User: The target is a VRR-NUC domain-containing protein from Bacillota: MKAPSESAEQIELFRWAGYSRGKYPELELMHHIPNGGKRSEIEAARFKREGVLAGVSDIFLPVARGKYHGLYIEMKAQKGKVSDHQKWWIEEVTKQGYLAEVCYGWEMAKDVIVNYLEVTL

The starting binder is a nanobody: QVQLQESGGGLVQAGGSLRLSCAASGRTSSINSMGWFRQAPGKEREFVATIRLDIGLAYYTDSVKGRFTISRDNAKNTVYLQMNSLKPDDTAVYYCAASVAFAVLGIREENYDYWGQGTQVTVSS

Structure prediction before any mutation:
């Protein structure tokens, strides 16, 4: 059997987030930044003109903790690799006071999100 | 530029505890995260635990959750791995690693730029 796709992992994460809003109301703000998927040449050009930016992380939690303004998550399947564009994005938002993490699978992402919401400085 | 020195390894019976230390020296202000990997005889080196030094965010491999705790002392540029309820399967050389170039929690060896020499942990049954 093949490991779950990145999309399948992300779907499962948001299912968990839906069930967990009672304990962590902040999860209501968590959302996917759609930056991928199959597109015709016409659609890709339109999205680029509309401001789609290569490398932007898949998930944003705009909830401040400690000195950080929010958490970006780059979701990966278990054997996924971080592209140069994704590294660039992560480095740049870190300079702007955001926390950014790369998570391999939904369970890692869940643990990172919970730990972030529960961190005090 | 960064040097890492592990200590605290040794021989312990199953169910026992050990605390590993990793002291960083050199350009330590550039370190984003520090972590522990381990390599058992005949196996690939595997991720154990990591911590972001700035916020204290930690992450653990599944087999050690609830038993191991990673912590930091930024004033001493040191991280610790408290290992409780040790099992023979925890027997390995434990390596400390530090990331300066990529500011994320790292669970893969490629996330880390500097490595210590390793400290042996042996858990007897």
């Amino acid at each position: 059997m093949k490991a779950p796709s990145e999309s399948a992992e992300q779907i499962e994460l948001f299912r968990w987030a839906g069930y967990s809003r009672g304990k962590y109301p902040e999860l209501e703000l968590m959302h996917h930044i759609p930056n991928g998927g199959k597109r015709s040449e016409i659609e890709a050009a339109r999205f680029k003109r509309e401001g789609v930016l290569a490398g932007v992380s898949d998930i944003f939690l705009p909830v401040a903790r400690g000195k950080y303004h929010g958490l970006y998550i780059e979701m990966k399947a278990q054997k996924g690799k971080v592209s140069d564009h994704q590294k660039w994005w992560i480095e740049e938002v870190t300079k702007q006071g955001y926390l950014a993490e790369v998570c391999y699978g939904w369970e890692m992402a869940k643990d990172v999100i919970v730990n972030y919401l529960e961190v005090t400085l | 530029q960064v040097q890492l020195q592990e200590s605290g390894g040794g021989l312990v019976q199953a169910g026992g505890s050990l605390r590993l230390s990793c002291a960083a020296s050199g350009r330590t202000s550039s370190i984003n995260s520090m972590g522990w990997f381990r390599q058992a005889p005949g196996k690939e080196r595997e991720f154990v635990a990591t911590i972001r030094l700035d916020i204290g965010l930690a992450y653990y491999t599944d087999s050690v959750k609830g038993r191991f705790t990673i912590s930091r002392d930024n004033a001493k540029n040191t991280v610790y791995l408290q290992m409780n309820s040790l099992k023979p399967d925890d027997t390995a050389v434990y390596y400390c690693a530090a990331s300066v170039a990529f500011a994320v929690l790292g669970i893969r060896e490629e996330n880390y730029d500097y490595w210590g020499q390793g400290t042996q942990v042996t858990v007897s049954s």

Where do they meet?

Expert: All structures and outcomes here are computed, and none is confirmed by experiment. Numbering is sequential along each chain, with no antibody scheme.

The site spans target strand residues E101 and Y104 and the surrounding helices and loops. The binder's CDR2 forms a salt bridge from R52 to target E101 and reaches target Y68, M108 and N115. CDR3 also meets target E101, extending to E91 on one side and Y104 and Q78 on the other. Framework K65 pairs with target D111.

User: What happens if the binder takes L to I at position 57, A to S at 103 and V to A at 104?

Expert: The variant scores above the start and becomes the parent, the design that further replacements build on. In CDR2, I57 keeps target N115 and trades E101 for Y116. In CDR3, A103 only grazed the target, whereas S103 touches its I90 and hydrogen bonds to its E101 and V102 backbone. A104 exchanges packing against target E101 for a backbone hydrogen bond. These bonds plausibly help, though the three effects are not separated here.

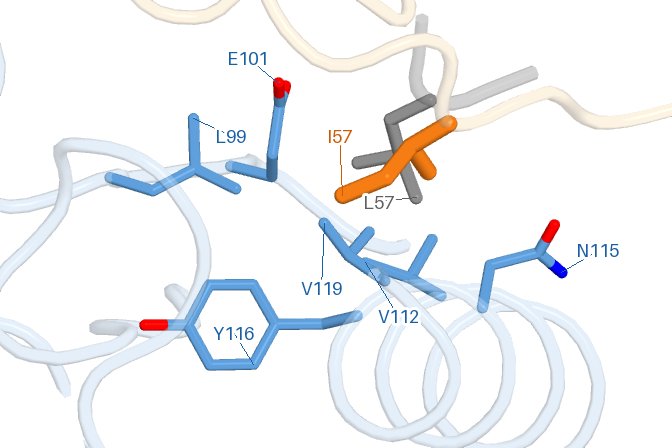
L to I at position 57, with the old side chain gray, the new one orange and target residues, including N115 and Y116, blue. Only one of the repeated predictions is pictured each time, with dashes for its possible hydrogen bonds; the description keeps to bonds found in a majority of the models.

User: What about R to P at position 52, D to N at 54 and I to L at 55?

Expert: This set is predicted to be severely damaging. In the parent, all three CDR2 residues contact target Y68, while R52 and D54 form salt bridges with target E101 and K67. The variant cannot be placed reliably, so its contacts are unknown. Losing both charges or constraining the backbone with proline could be responsible.

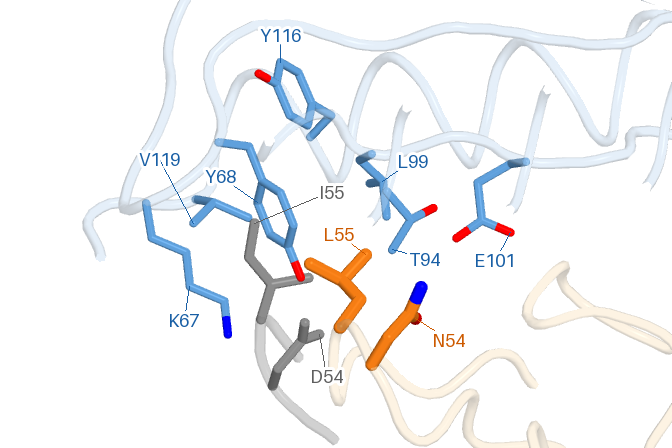
I to L at position 55 and D to N at 54, near target K67, Y68 and V119.

User: And S to L at position 103, L to H at 105 and R to Y at 108?

Expert: The result scores far below the parent. The original CDR3 residues hold target E101, V102 and V112, with R108 reaching the target backbone at Q78 and G80. No trustworthy arrangement emerges for the variant, so no single replacement can be blamed.

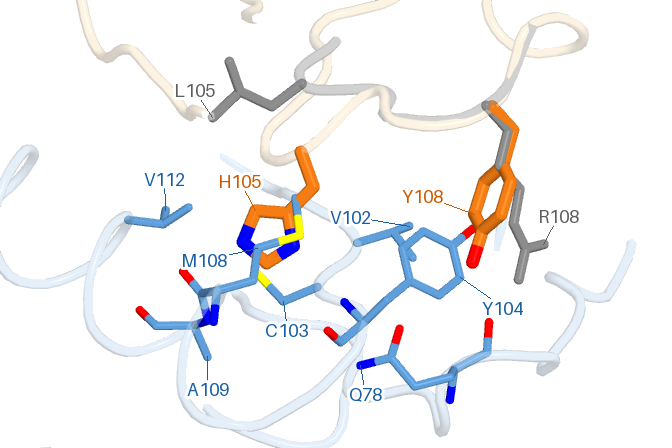
R to Y at position 108 and L to H at 105, overlaid on the parent's pose near target Q78, Y104 and V112.

User: How does F to A at position 102 fare?

Expert: It is predicted to be advantageous and is carried forward. Both side chains rest against E91 and T94 on a target helix, so the contacts do not explain the gain. Perhaps this part of CDR3 settles more easily without a bulky ring.

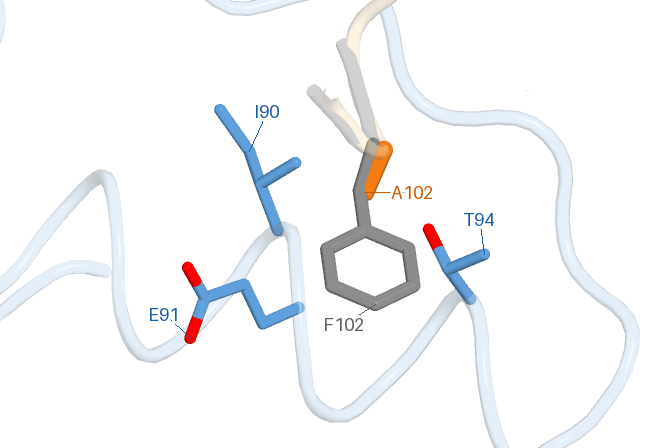
F to A at position 102, beside target I90, E91 and T94.

User: What comes of S to G at position 33, A to T at 58 and R to K at 108?

Expert: Together they score above the parent, and all three are kept. Position 33, in CDR1, has no lasting target contact either way. T58 retains the backbone hydrogen bond to target N115 and adds one through its hydroxyl. K108 still lies against target Y104 and bonds to the Q78 backbone, but loses G80. Binder S103 also leaves target I90. Which replacement supplies the gain is unresolved.

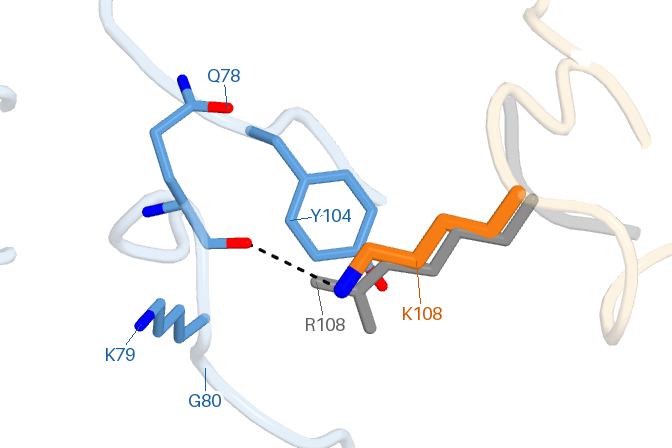
R to K at position 108, with target Q78, G80 and Y104.

User: What does L to S at position 105 do?

Expert: Heavy damage is predicted. Leucine nestles against target E101 and V112. Serine keeps the backbone bond to E101 and adds a side-chain bond, but gives up that packing, suggesting that nonpolar bulk matters more here. Binder D62 also comes near the like-charged target E107.

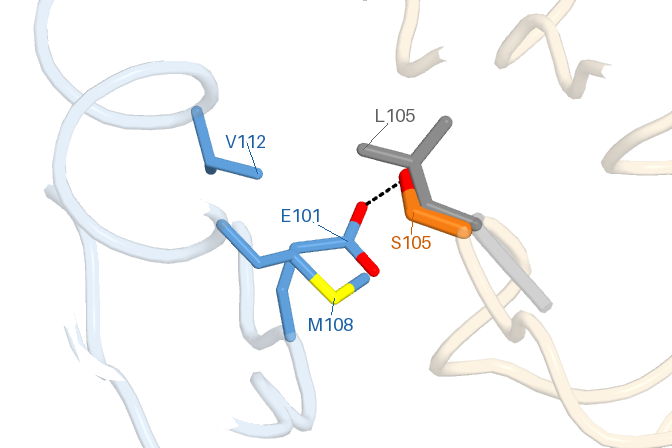
L to S at position 105, among target E101, M108 and V112.

User: And D to H at position 54?

Expert: That scores below the parent. Aspartate sits against target K67 and Y68 and hydrogen bonds to the tyrosine, which histidine merely brushes. Binder R52 loses its own bond to Y68 too. A small acidic residue probably suits this lysine-bearing loop better.

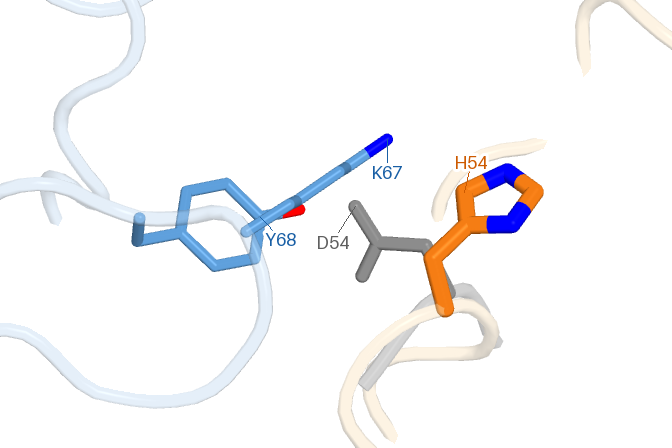
D to H at position 54, beside target K67 and Y68.

User: How about R to Q at position 52, Y to L at 59 and S to A at 103?

Expert: The combination is predicted to be damaging. Q52 still bonds to target Y68 but loses the E101 salt bridge and L99 contact. A103 touches target E101 without serine's hydrogen bonds. L59 adds target V112, while binder T58 loses its side-chain bond to target N115. Weaker polar pairing around E101 is a plausible cause.

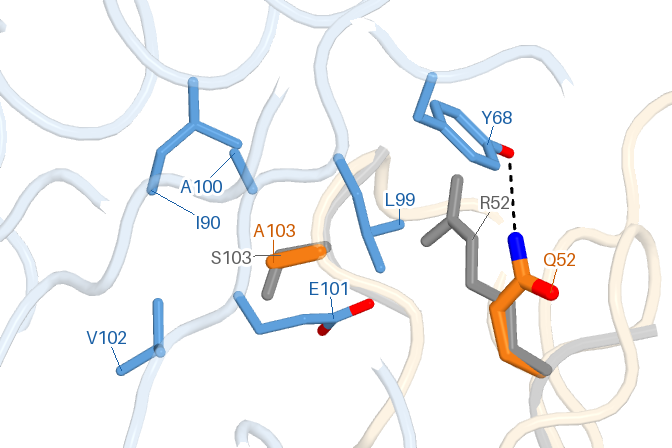
R to Q at position 52 and S to A at 103, around target Y68, E101 and V102.

User: What about Y to I at position 59?

Expert: It is predicted to be tolerated, scoring about level with the parent, which stays unchanged. Tyrosine lies along target M108 and D111, and isoleucine along D111 and V112. This helix apparently accepts either way of packing.

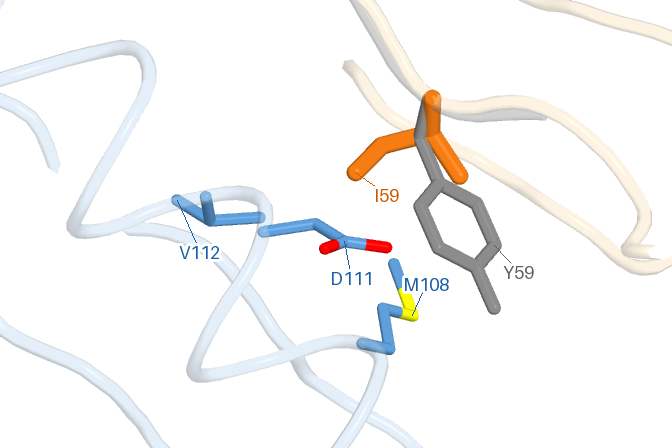
Y to I at position 59, against target M108, D111 and V112.

User: And L to F at position 105?

Expert: Phenylalanine scores below leucine. It preserves the contacts with target E101 and V112 and adds M108, so lost contacts are not the explanation. Taken with serine, this suggests a space that favors a nonpolar side chain of leucine's size and shape.

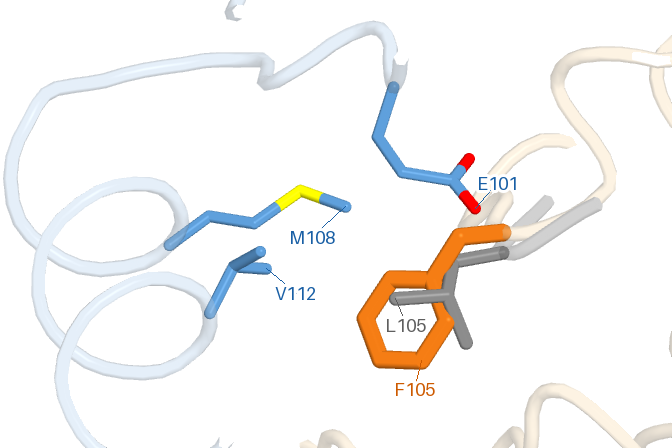
L to F at position 105, with target E101, M108 and V112.

User: What follows from A to Y at position 104, L to N at 105 and I to M at 107?

Expert: The variant falls far below the parent. Originally, binder A104 and L105 bond to target E101 through their backbones, and I107 rests on target Y104 and M108. The new placement is too uncertain to read. A polar residue at 105 may hurt, as serine does, but the other replacements could contribute.

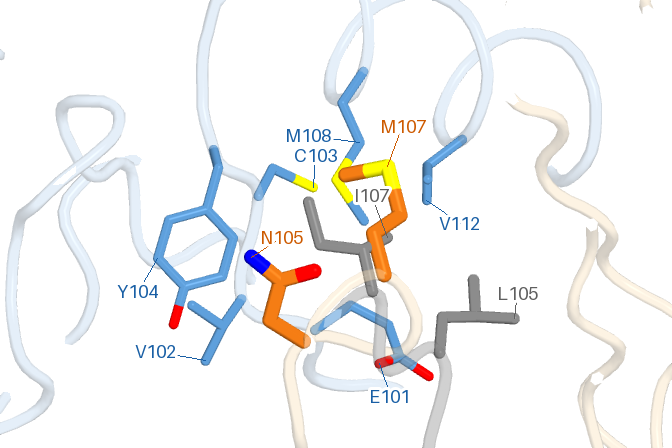
L to N at position 105 and I to M at 107, overlaid on the parent's pose near target E101, Y104 and M108.

User: What about I to Y at position 57, T to I at 58 and I to Y at 107?

Expert: These are predicted to be highly damaging. The parent's I57 and T58 engage target N115, and its I107 covers target Y104 and M108. The tyrosines might crowd the interface, but without a dependable structure that is conjecture.

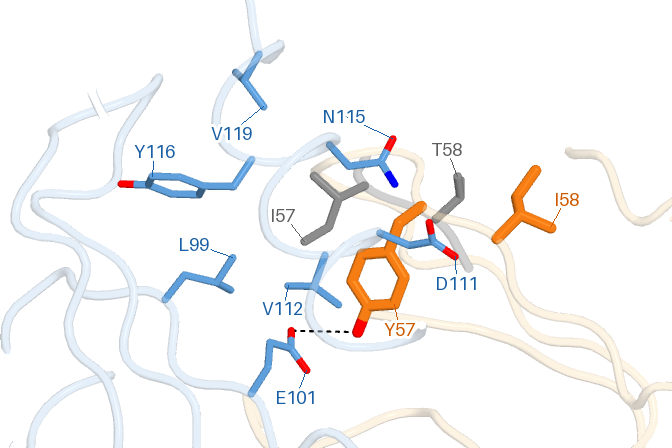
I to Y at position 57 and T to I at 58, near target V112, N115 and Y116.

User: And I to L at position 57, restoring the starting residue?

Expert: The reversal scores below the parent. Both isomers touch target N115, so the contacts leave the difference unexplained. Isoleucine is favored in its own right in this background, perhaps because branching next to the backbone steadies CDR2.

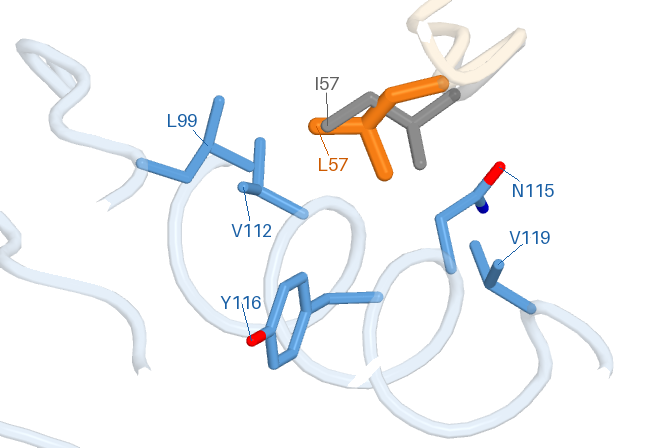
I to L at position 57, with target L99, N115 and Y116.

User: How does S to R at position 103 do?

Expert: It is predicted to be very damaging. Serine bonds to target E101 and the V102 backbone, whereas arginine finds no stable partner. Binder A104 also loses its bond to target E101, R52 its bond to target Y68, and A102 its contact with target E91. The long side chain probably cannot fit and displaces its neighbors.

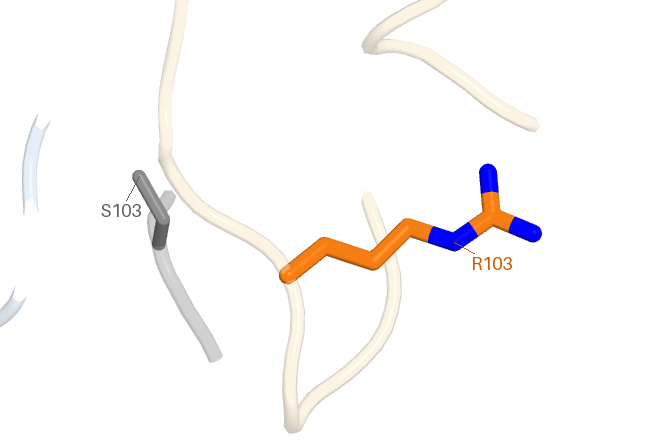
S to R at position 103, with the parent overlaid on the new pose and no target residue near enough to draw.

User: What of I to L at position 57, I to P at 107 and K to N at 108?

Expert: This variant scores far below the parent. L57 touches target Y116 as well as N115, and P107 retains target Y104 and M108. The shorter N108 loses the bond to target Q78 and scarcely reaches Y104. Leucine at 57 is already unfavorable alone, and lost reach or proline's rigidity may add to the cost.

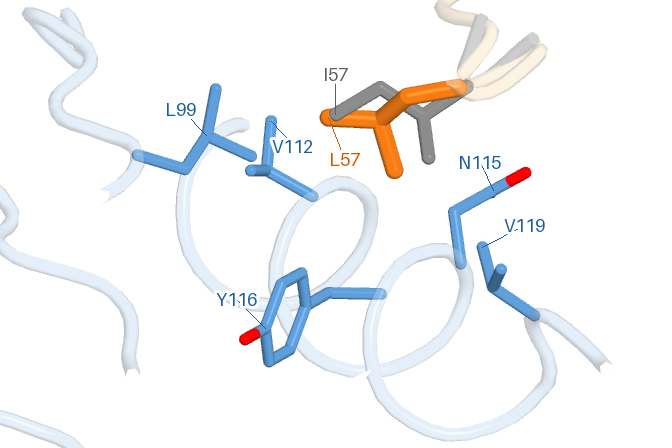
I to L at position 57, near target N115, Y116 and V119.

User: And T to V at position 58?

Expert: Valine is predicted to be tolerated, with no clear change, so the parent keeps threonine. The hydroxyl's bond to target N115 disappears while the backbone bond survives, suggesting that the hydroxyl contributes little.

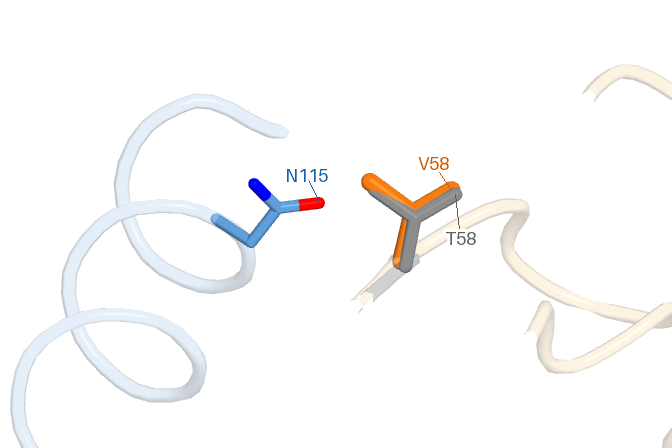
T to V at position 58, beside target N115.

User: What happens with I to V at position 55, Y to V at 59 and A to R at 104?

Expert: The predicted damage is large. V55 keeps target Y68 but loses V119, and V59 keeps target M108 but loses D111. R104 preserves the backbone bond to target E101. Elsewhere, binder R52 and D54 lose contacts with target Y68, and T58 loses its backbone bond to target N115. CDR2 seems to loosen, whether through its smaller side chains or a shift imposed by the arginine.

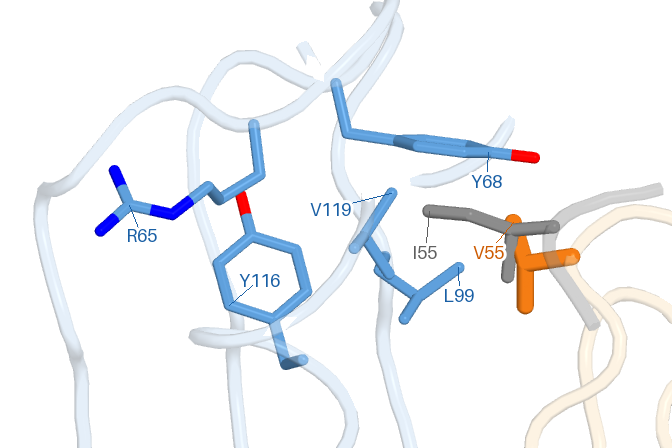
I to V at position 55, near target Y68, Y116 and V119.

User: Which design is best overall?

Expert: It combines S to G at position 33, L to I at 57, A to T at 58, F to A at 102, A to S at 103, V to A at 104 and R to K at 108. It scores far above the start, with a confidently predicted interface.

Its sequence is: QVQLQESGGGLVQAGGSLRLSCAASGRTSSINGMGWFRQAPGKEREFVATIRLDIGITYYTDSVKGRFTISRDNAKNTVYLQMNSLKPDDTAVYYCAASVAASALGIKEENYDYWGQGTQVTVSS

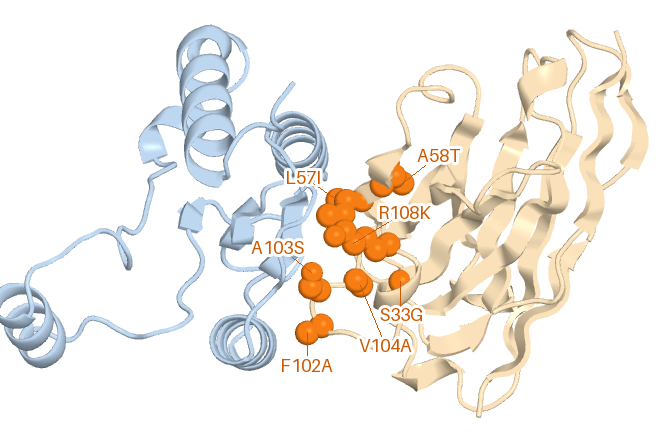
The whole final complex, with the target pale blue, the binder pale orange and side chains that differ from the start as orange spheres.

User: What does this target want from a binder?

Expert: The predictions favor surrounding target E101 with a salt bridge from binder R52, a small hydroxyl side chain at 103 and backbone hydrogen bonds from 104 and 105. In CDR3, they prefer leucine at 105 and alanine over phenylalanine at 102. In CDR2, they prefer aspartate at 54, facing target K67 and Y68, and isoleucine at 57, against target N115.

Support for binder R52, nonpolar I55 and I107, small A104 and a long basic residue at 108 is less direct, since these change only in groups. There is some freedom at binder positions 58 and 59, which accept valine and isoleucine respectively.

The predictions argue against histidine at 54, arginine at 103, and a polar or aromatic residue at 105, even when it adds a contact.